# Designing a Two-Helix Face for a DUF3795 Domain: A Mutant-by-Mutant Walk-Through

The target is a bacterial DUF3795 domain-containing protein, and the binder is a 76-residue minibinder.

Target sequence: MMEEILTRCGYRCDLCLAYRPNVEAYPSNQQTLSDGWHKYFGFRIPPEQIICDGCMANEPGLIDTACPVRPCVIERGYANCSQCPDYGCEKLVERLVVYEDIAARAGGAIPEEDRTRFIAPYENQRRLEQLRREAH

Starting binder sequence: RGLRRGQEQVEQQEEQEELEEEIEDLLKILIRLIRKLKRLLTNSKNNPKKIIKIIIKIITTAKQIIRLIRKLEEMK

Folding the sequences together gives this model.
């Protein structure tokens, strides 16, 4: 089993279908995630572009090439946003994912398989809040 | 016996402080969402889908804050 990879904004690359080792193990992930992201987040990335080295890699090939969080956290020397005194800043808020938001837009509870594949890897608000509670 | 009561009060006070800190975090997030909604509404090229998404985030964040406040009230 792959070890946990918690990113700077609180995503889990190890759970992400687009993470390169996961795509190499299951190439169909590219189509599956293209469809799942469109279904639950409303954007479409062509399957052939759905491959990612992960935020924590050195000089990674990333899907989100315009992310402002990664360079900010690196510059400030934190492991992730939970450690930042400016927690809740506009850069982070733009990338926060909350299950309840997505379920509300979908009109109800989301099937467990869909949550696991398409939402849980990116459910960062709860992870960052937990880290902040543990730090105090 | 008195020591046990003191430890329970300290633990309850620590839990209250943790809940208060999370409420503060969520309030900061809520303020940012409201500011973003204001900017979207003053832009002549509105995106209705973005506006709806922000309104949903505001509502769910507010509901979470209310839930935490109720939890604090139950601890008193």
């Amino acid at each position: 089993m792959m070890e946990e990879i918690l990113t700077r904004c609180g995503y889990r690359c190890d759970l992400c279908l687009a993470y390169r080792p996961n795509v190499e193990a299951y190439p169909s992930n590219q189509q599956t995630l293209s469809d799942g992201w469109h279904k639950y987040f409303g954007f479409r990335i062509p399957p052939e572009q759905i491959i990612c080295d992960g935020c924590m890699a050195n000089e990674p090939g990333l899907i989100d090439t315009a992310c402002p969080v990664r360079p900010c956290v690196i510059e400030r020397g934190y492991a992730n946003c939970s450690q930042c005194p400016d927690y809740g800043c506009e850069k982070l808020v733009e990338r926060l994912v909350v299950y309840e938001d997505i379920a509300a837009r979908a009109g109800g509870a989301i099937p467990e398989e869909d949550r696991t594949r398409f939402i849980a890897p990116y459910e960062n608000q709860r992870r960052l809040e937990q880290l902040r509670r543990e730090a105090h | 016996r008195g020591l046990r009561r003191g430890q329970e009060q300290v633990e309850q006070q620590e839990e209250q402080e943790e809940l208060e800190e999370e409420i503060e975090d969520l309030l900061k997030i809520l303020i940012r969402l409201i500011r973003k909604l204001k900017r979207l509404l003053t832009n002549s090229k509105n995106n209705p889908k973005k506006i709806i998404k922000i309104i949903i985030k505001i509502i769910t964040t507010a509901k979470q804050i209310i839930r935490l406040i109720r939890k604090l009230e139950e601890m008193k």

The structures here are computed models, and every verdict on binding is likewise a model's prediction, with nothing measured at the bench.

## The binder's first helix, from Glu21 to Arg39

The first mutant carries Glu21Asn/Ile29Phe, and it is predicted to bind far worse than the starting design. In that design, binder Glu21 rests against the target's His136, while binder Ile29 sits between the target's Val93 and Leu96. Asn removes a negative charge, and Phe puts a bulkier ring where Ile fitted. The model finds no placement of this mutant it can trust, so there are no new contacts to read. The larger side chain at 29 may be hard to fit, but the pair leaves the blame unassigned. The starting design remains the incumbent.

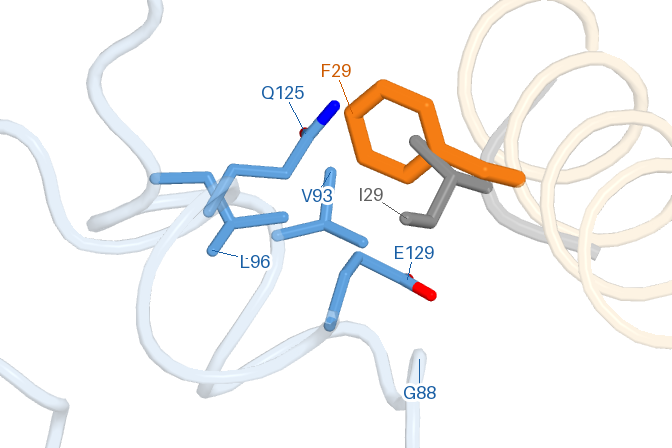
The binder's Ile29Phe replacement, old side chain in gray and new one in orange, laid onto the earlier design's pose beside the target's Gly88, Val93, Leu96, Gln125 and Glu129 in blue. Each close-up shows one of several predicted models, with close polar atoms joined by dashes; a bond that most other predictions lack is treated as absent in the text.

Glu22Lys/Arg32Leu comes next, and the predicted effect is negative. Binder Glu22 forms a salt bridge with the target's Arg133, although the target's Glu129, also negative, is close by. Binder Arg32 lies along the target's Val93. Again the model gives no reliable placement for the mutant. A plausible reason is that Lys22 would bring a positive charge towards Arg133, losing the salt bridge. Whether Leu32 also contributes cannot be told from this pair, and neither replacement is kept.

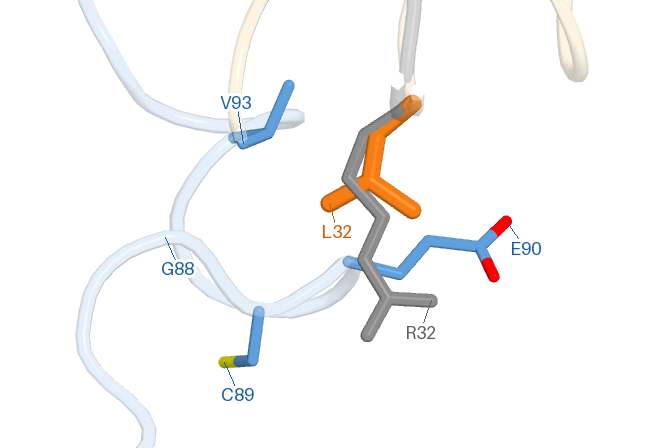
The binder's Arg32Leu replacement, near the target's Gly88, Cys89, Glu90 and Val93.

With Lys36Tyr/Arg39Lys, the mutant is expected to be a much weaker binder than the incumbent. Both positions face acidic residues on the target: binder Lys36 pairs with Glu94, and binder Arg39 with Glu90. Arg39Lys preserves the positive charge, whereas Lys36Tyr gives one up. That lost charge opposite Glu94 is a reasonable suspect, but the mutant's own placement is too uncertain to confirm it. The starting design stays in place.

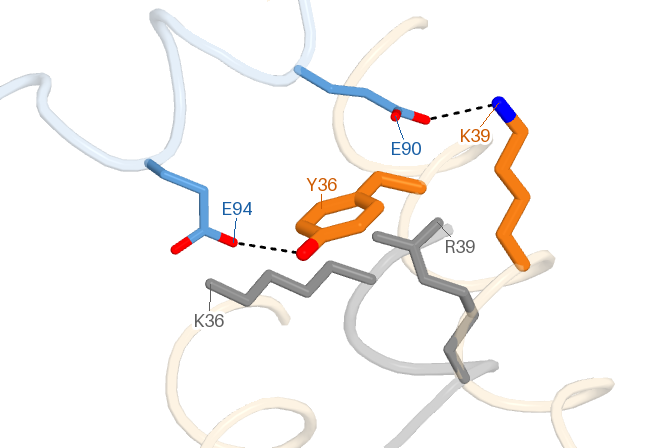
The binder's Lys36Tyr and Arg39Lys replacements, facing the target's Glu90 and Glu94.

## The binder's second helix, around Lys53 and Lys57

Lys57Arg, a single replacement on the second helix, is predicted to improve binding by a large margin. Binder Lys57 forms a salt bridge with the target's Asp101, and its side chain hydrogen-bonds to the backbone of the target's Leu96. Arg57 keeps the contact and salt bridge with Asp101, but its hydrogen bond now goes to the backbone of Val93. Arg is longer than Lys and has more hydrogen-bonding groups, which may suit this spot. Still, the contacts change too little to account for so large a gain. Arg57 is carried forward in the new incumbent.

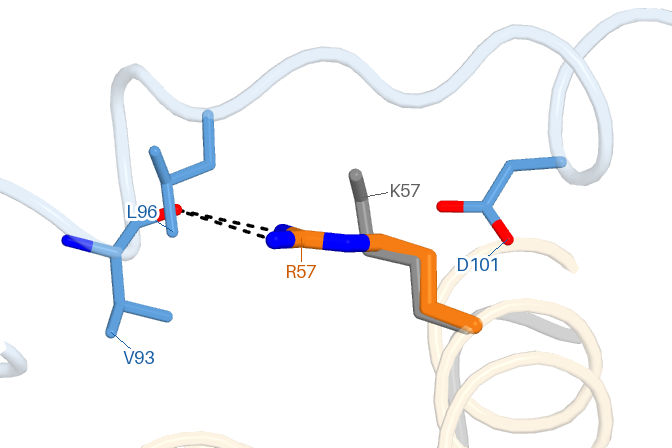
The binder's Lys57Arg replacement, beside the target's Val93, Leu96 and Asp101.

Lys49Asp/Lys53Phe is added to Arg57, and this mutant is expected to be a stronger binder still. Binder residue 49 has no lasting contact with the target before or after. At 53, Lys touches the target's Arg105, another positive residue; Phe packs against Arg105, Asp101 and Ile102. Nearby, binder Ile56 gains contact with the target's Ala104 and binder Thr60 with Glu100, while binder Glu22 and Asp25 move off Glu129. Trading a like charge for a broad aromatic surface probably helps, though Asp49 was never tested apart from it. Both replacements join Arg57 in the incumbent.

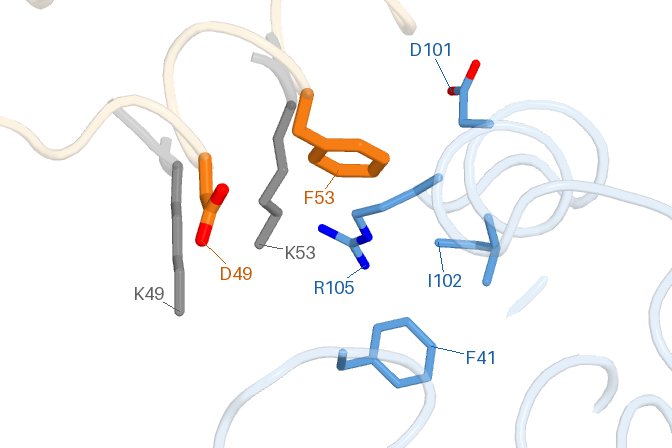
The binder's Lys53Phe and Lys49Asp replacements, with the target's Phe41, Asp101, Ile102 and Arg105.

## Back along the first helix, from Glu14 to Arg39

Glu14Arg reverses a charge near the start of the first helix, and predicted binding is essentially unchanged. Binder Glu14 only grazes the target's His136, and Arg14 has no lasting contact at all. Elsewhere, binder Asp25 regains contact with the target's Glu129. The position probably lies too far out for its charge to matter much. The incumbent keeps Glu14.

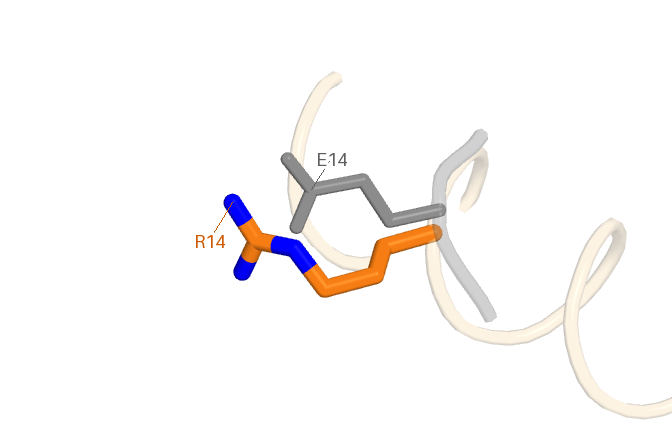
The binder's Glu14Arg replacement, with no target residue close enough to be drawn.

Arg32Leu now appears on its own, and the model sees no real difference in binding. In the incumbent, binder Arg32 packs against the target's Cys89, Glu90 and Val93; Leu32 touches the same three. Binder Leu33 loses its contact with Val93, while binder Asp25 gains one with Glu129. Contact here seems not to depend on a positive charge. The result also makes Glu22Lys the likelier culprit in the earlier pair, though that pair was judged in a different background. Arg32 stays.

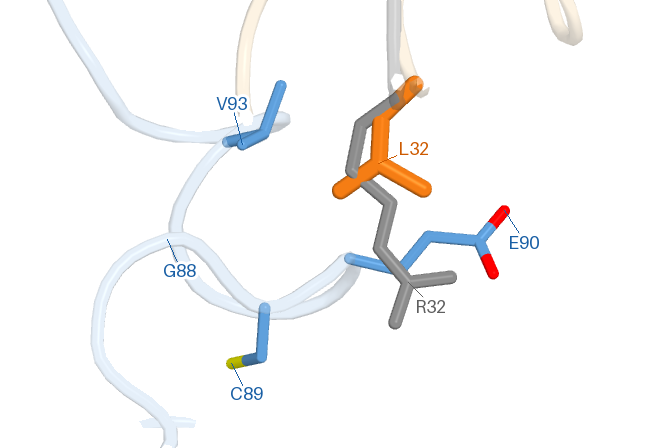
The binder's Arg32Leu replacement, near the target's Gly88, Cys89, Glu90 and Val93.

Arg39Glu is predicted to bind about as well as the incumbent. This is surprising on the contacts alone: binder Arg39 has a salt bridge with the target's Glu90, and Glu39 sets a second negative charge near it. Binder Thr60 also loses its contact with the target's Glu100. The salt bridge at 39 therefore appears to add little to the prediction, and the contacts don't show why its reversal is tolerated. Arg39 is retained.

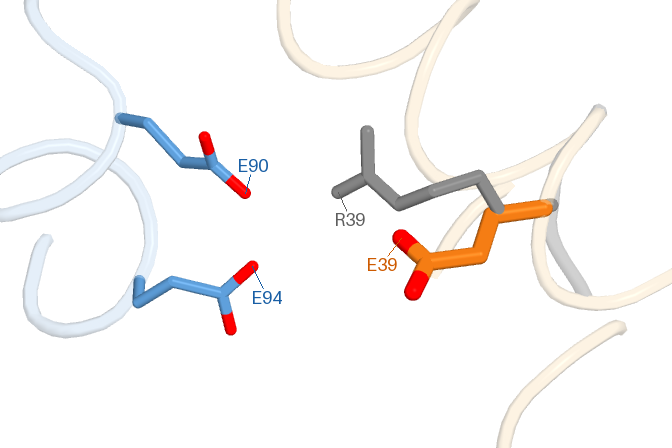
The binder's Arg39Glu replacement, beside the target's Glu90 and Glu94.

For Asp25Ile/Lys36Arg, the predicted effect is negative. Binder Asp25 touches the target's Tyr87 and Arg132 and forms a salt bridge with Arg132. Ile25 still touches both but cannot form the salt bridge. Arg36 keeps the contact and salt bridge with the target's Glu94 that Lys36 had. New polar contacts arise from binder Lys28, to Asp86 and the backbone of Tyr87, and from binder Arg32, to the backbone of Gly88. Contacts from binder Glu21 to His136 and Thr60 to Glu100 disappear. The missing acid at 25 is the more likely cause, and neither replacement is adopted.

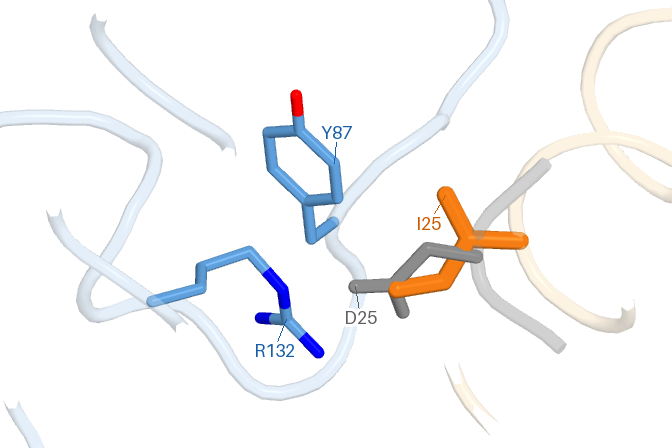
The binder's Asp25Ile replacement, beside the target's Tyr87 and Arg132.

Asp25Ser/Leu26Met is also predicted to weaken binding. Ser25 still touches the target's Tyr87 and hydrogen-bonds to Glu129, but it loses both the contact and the salt bridge with Arg132. Met26, like Leu26, only skims the target's Gln125 and Glu129. Ser is small and uncharged, so it probably cannot replace what Asp offers Arg132. Met26 has not been separated from it, and the incumbent stands.

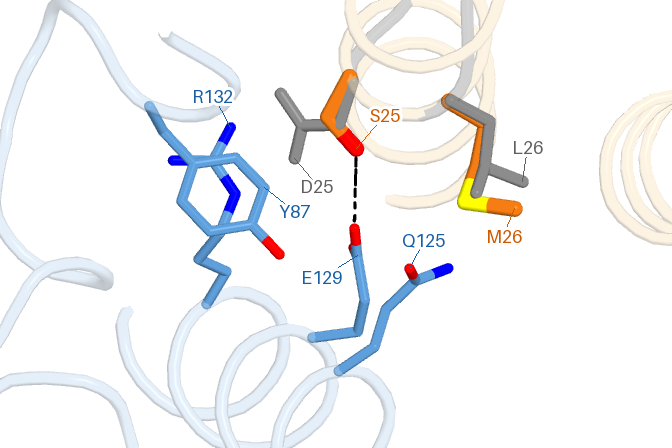
The binder's Asp25Ser and Leu26Met replacements, with the target's Tyr87, Gln125, Glu129 and Arg132.

Arg32Leu/Lys36Arg leaves predicted binding roughly level with the incumbent. Leu32 again covers the target's Cys89, Glu90 and Val93, and Arg36 again pairs with Glu94. Binder Glu21 gains a salt bridge with the target's Arg132, and binder Asp25 a contact with Glu129, without a visible benefit. At 36, Lys and Arg carry the same charge, which probably explains why they look interchangeable. This also shifts suspicion in the Asp25Ile/Lys36Arg mutant further towards Ile25. Neither replacement is carried forward.

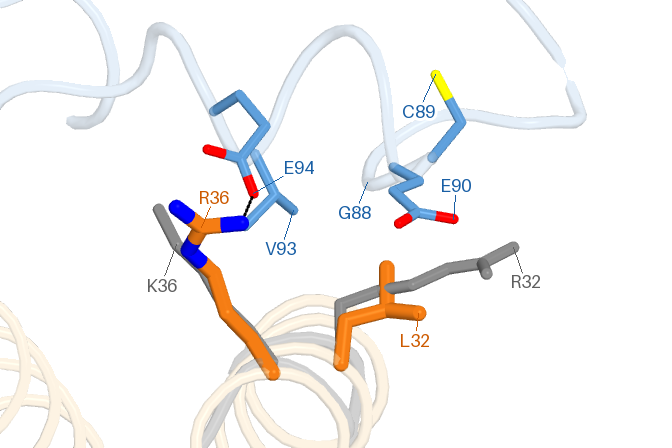
The binder's Arg32Leu and Lys36Arg replacements, with the target's Gly88, Cys89, Glu90, Val93 and Glu94.

## Both helices, from His136 across to Arg105

Glu17Phe/Phe53Lys pairs one replacement on each helix, and the mutant is expected to be a weaker binder. Phe17 packs against the target's His136, which Glu17 only brushes. At 53, Lys keeps contact with the target's Arg105 but loses Asp101 and Ile102, and neighboring binder Ile56 lets go of Ala104. Binder Arg57 gains a salt bridge with Asp101, and binder Asp25 a contact with Glu129. The likely cost is Lys53, which swaps an aromatic surface for a positive charge beside Arg105, though Phe17 could share it. Phe53 and Glu17 remain.

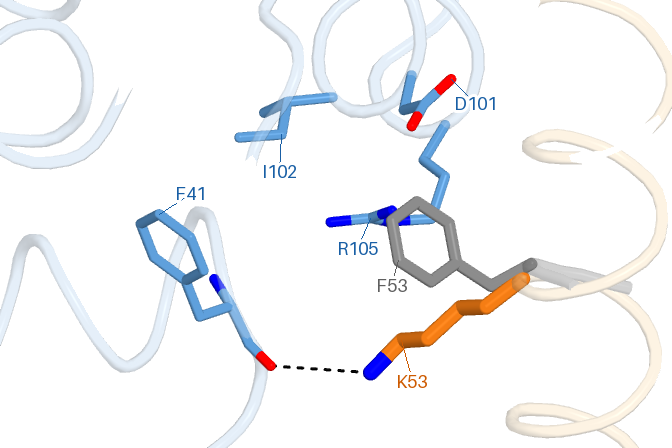
The binder's Phe53Lys replacement, near the target's Phe41, Asp101, Ile102 and Arg105.

Glu18Arg/Leu33Val is predicted to impair binding severely. Binder Glu18 packs on the target's His136; Arg18 turns to Arg133 instead, placing two positive charges together. Val33, shorter than Leu, has only a slight touch on the target's Val93. Binder Thr60 loses Glu100, while binder Glu21 gains a salt bridge with Arg132. Charge repulsion at 18 and thinner packing at 33 could both hurt, and this mutant cannot divide the loss between them. The incumbent is unchanged.

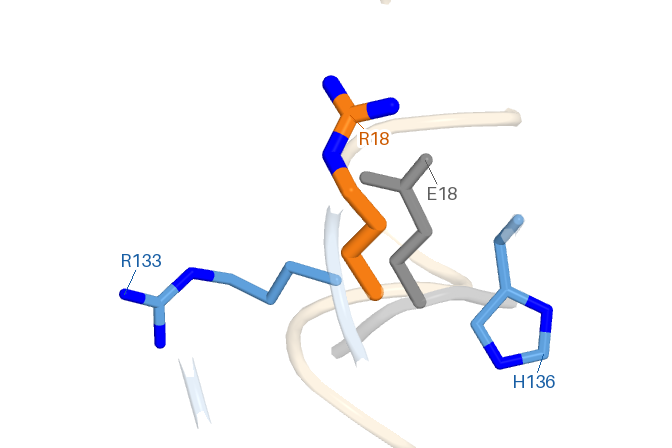
The binder's Glu18Arg replacement, beside the target's Arg133 and His136.

Asp25Thr/Ile29Leu also fares far worse in the prediction. Thr25 lacks the charge that lets Asp25 pair with the target's Arg132. Leu29 is the same size as Ile29 but differently branched, at a site that packs on the target's Val93 and Leu96. The model cannot place the mutant with confidence, so its contacts explain nothing directly. Losing the acid is a plausible part of the problem, while the share due to Leu29 is open. Asp25 and Ile29 are kept.

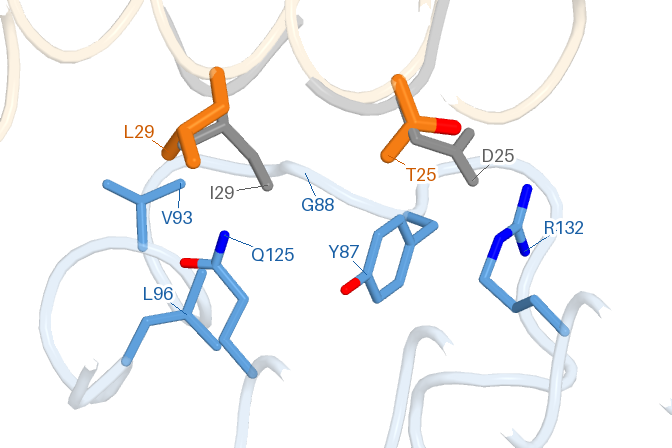
The binder's Ile29Leu and Asp25Thr replacements, laid onto the earlier design's pose beside the target's Tyr87, Gly88, Val93, Leu96, Gln125 and Arg132.

Lys28Thr/Arg57Tyr is predicted to bind much worse than the incumbent. Thr28 packs on the target's Gly88, where Lys28 makes only light contact. Tyr57 touches the target's Val98 and Asp101, and its side chain hydrogen-bonds to Gln125, while its backbone hydrogen-bonds to Asp101. Gone is Arg57's hydrogen bond to the backbone of Val93. Binder Phe53 also loses Asp101 and Ile102, keeping only Arg105. Tyr has no positive charge to offer Asp101, a likely drawback, although Thr28 came along with it. Arg57 and Lys28 stay.

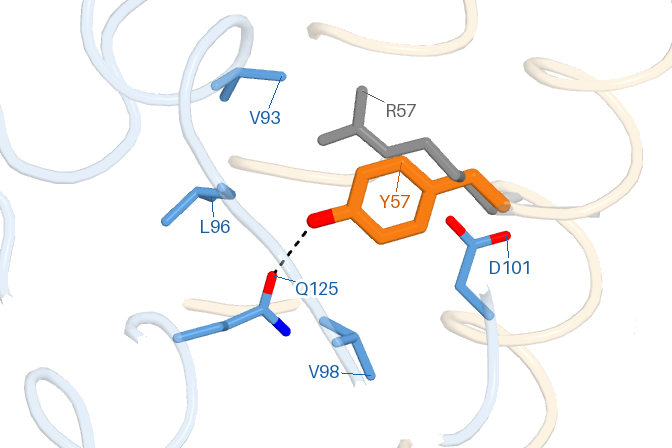
The binder's Arg57Tyr replacement, with the target's Val93, Leu96, Val98, Asp101 and Gln125.

Glu22Trp/Arg32Lys is another mutant for which the predicted loss is large. Binder Glu22 normally pairs with the target's Arg133, but Trp22 packs on Arg105, which suggests that the binder has shifted on the target. Lys32 finds no lasting contact, and the contacts of binder Glu21 with His136 and Thr60 with Glu100 vanish. A large, uncharged ring is probably a poor substitute for an acid near Arg133. Lys32 may add to the damage, so the pair stays unresolved and is set aside.

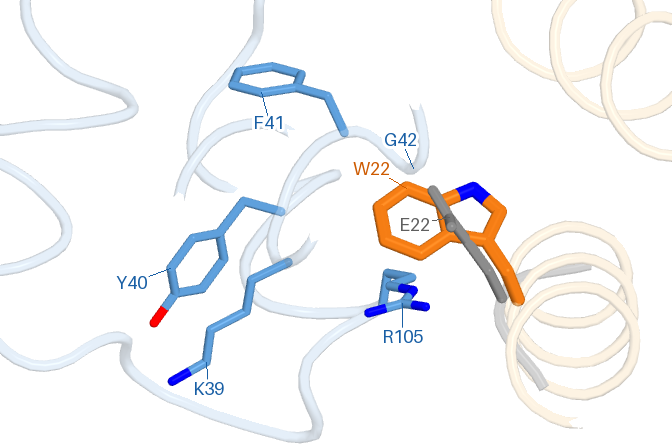
The binder's Glu22Trp replacement, with the old binder laid onto the new pose, near the target's Lys39, Tyr40, Phe41, Gly42 and Arg105.

Arg32Asn, tried alone, makes no appreciable difference to predicted binding. Asn32 still packs on the target's Glu90 and hydrogen-bonds to the backbone of Gly88, but it gives up Cys89 and Val93. Binder Lys28 gains contact with Gly88. The new polar contact may offset the lost packing. The incumbent retains Arg32.

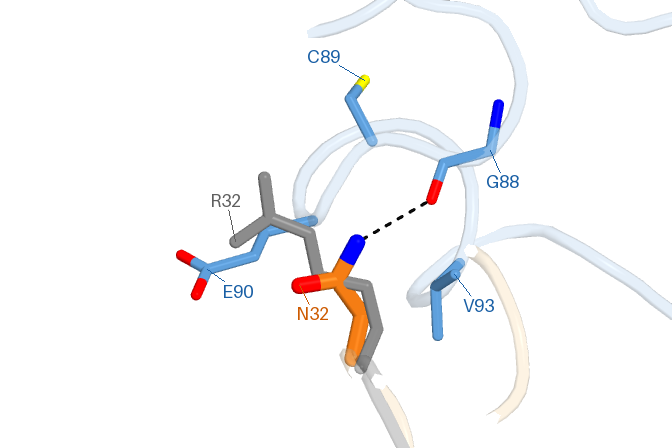
The binder's Arg32Asn replacement, near the target's Gly88, Cys89, Glu90 and Val93.

Glu14Asp/Phe53Val is predicted to weaken binding. Asp14, like Glu14, barely meets the target's His136. Val53 holds on to the target's Arg105 but loses Asp101 and Ile102. Binder Ile56 loses Ala104 and binder Glu21 loses His136, while binder Asp25 gains Glu129. Val is probably too small to cover the surface that Phe53 covers, though Asp14 is not formally excluded. Phe53 remains in the incumbent.

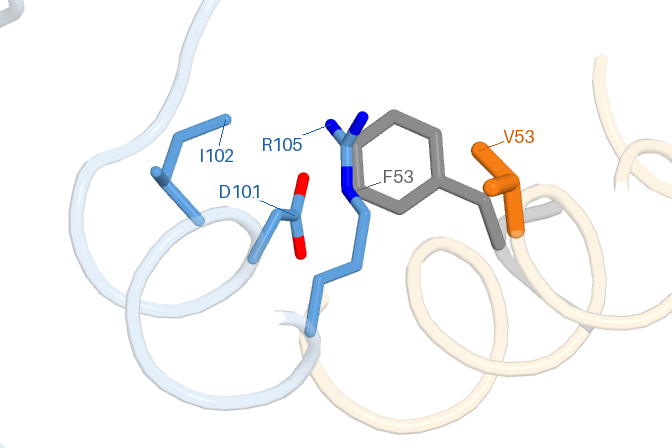
The binder's Phe53Val replacement, beside the target's Asp101, Ile102 and Arg105.

Glu18Leu/Glu21Ile gives a mutant expected to bind about as well as the incumbent. Both new side chains still pack on the target's His136; what disappears is binder Glu21's hydrogen bond to it. Greasy contact with His136 may make up for the lost polarity. Neither replacement is carried forward.

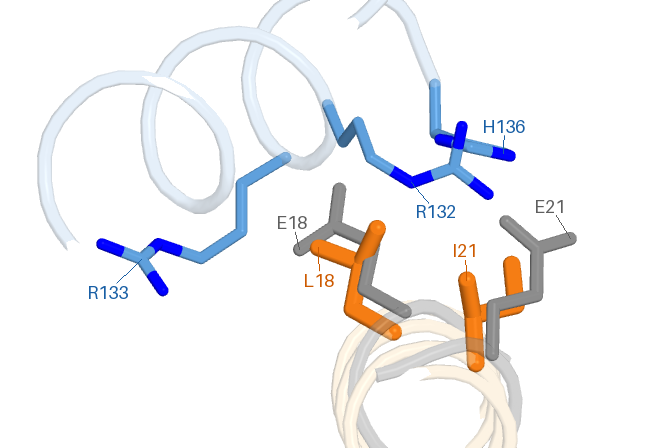
The binder's Glu18Leu and Glu21Ile replacements, with the target's Arg132, Arg133 and His136.

The overall best design is therefore the start plus Lys57Arg/Lys49Asp/Lys53Phe, predicted to be a far stronger binder than the starting design.

Final binder sequence: RGLRRGQEQVEQQEEQEELEEEIEDLLKILIRLIRKLKRLLTNSKNNPDKIIFIIIRIITTAKQIIRLIRKLEEMK

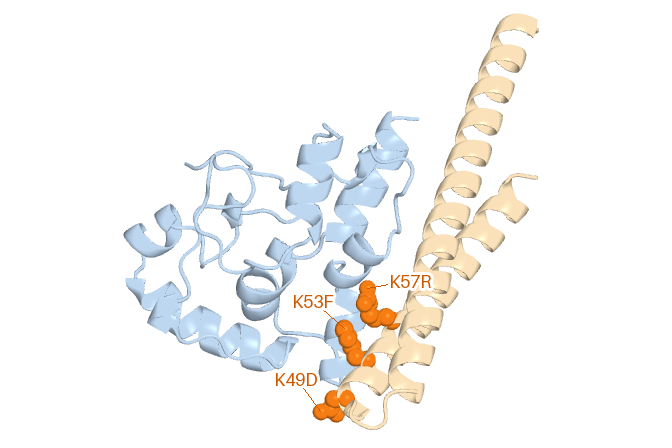
The whole final complex, target in pale blue and binder in pale orange, with the side chains that differ from the start shown as orange spheres.

## What this target wants from a binder

The predictions favor a second helix that brings Arg57 to the target's Asp101 and the backbone of Val93. Arg over Lys is the clearest lesson, because it was tested alone. Tyr fared far worse there, though with Thr28 alongside. Next to it, position 53 favors a broad aromatic side chain over Asp101, Ile102 and Arg105. Lys and Val both look inferior to Phe, but every comparison included a second replacement.

On the first helix, the predictions favor acids opposite the target's arginines: Asp25 for Arg132 and Glu22 for Arg133. Ile, Ser and Thr at 25, and Lys and Trp at 22, all appeared in weaker mutants, always in company. Position 36 accepts Lys or Arg opposite Glu94; Tyr is doubtful. Ile29 and Leu33 are best left alone for now, since their replacements came only in losing pairs.

Other positions are more forgiving. Position 32 tolerates Leu or Asn, 39 tolerates Glu, and 14 tolerates Arg. Near His136, positions 18 and 21 accept Leu and Ile together, whereas Arg18 is a risk beside Arg133. Above all, the predictions advise against setting positive side chains beside Arg105 or Arg133, trimming the packing at 53, or giving up the acid at 25. Position 39 is a reminder that a visible salt bridge does not always matter to the predicted outcome.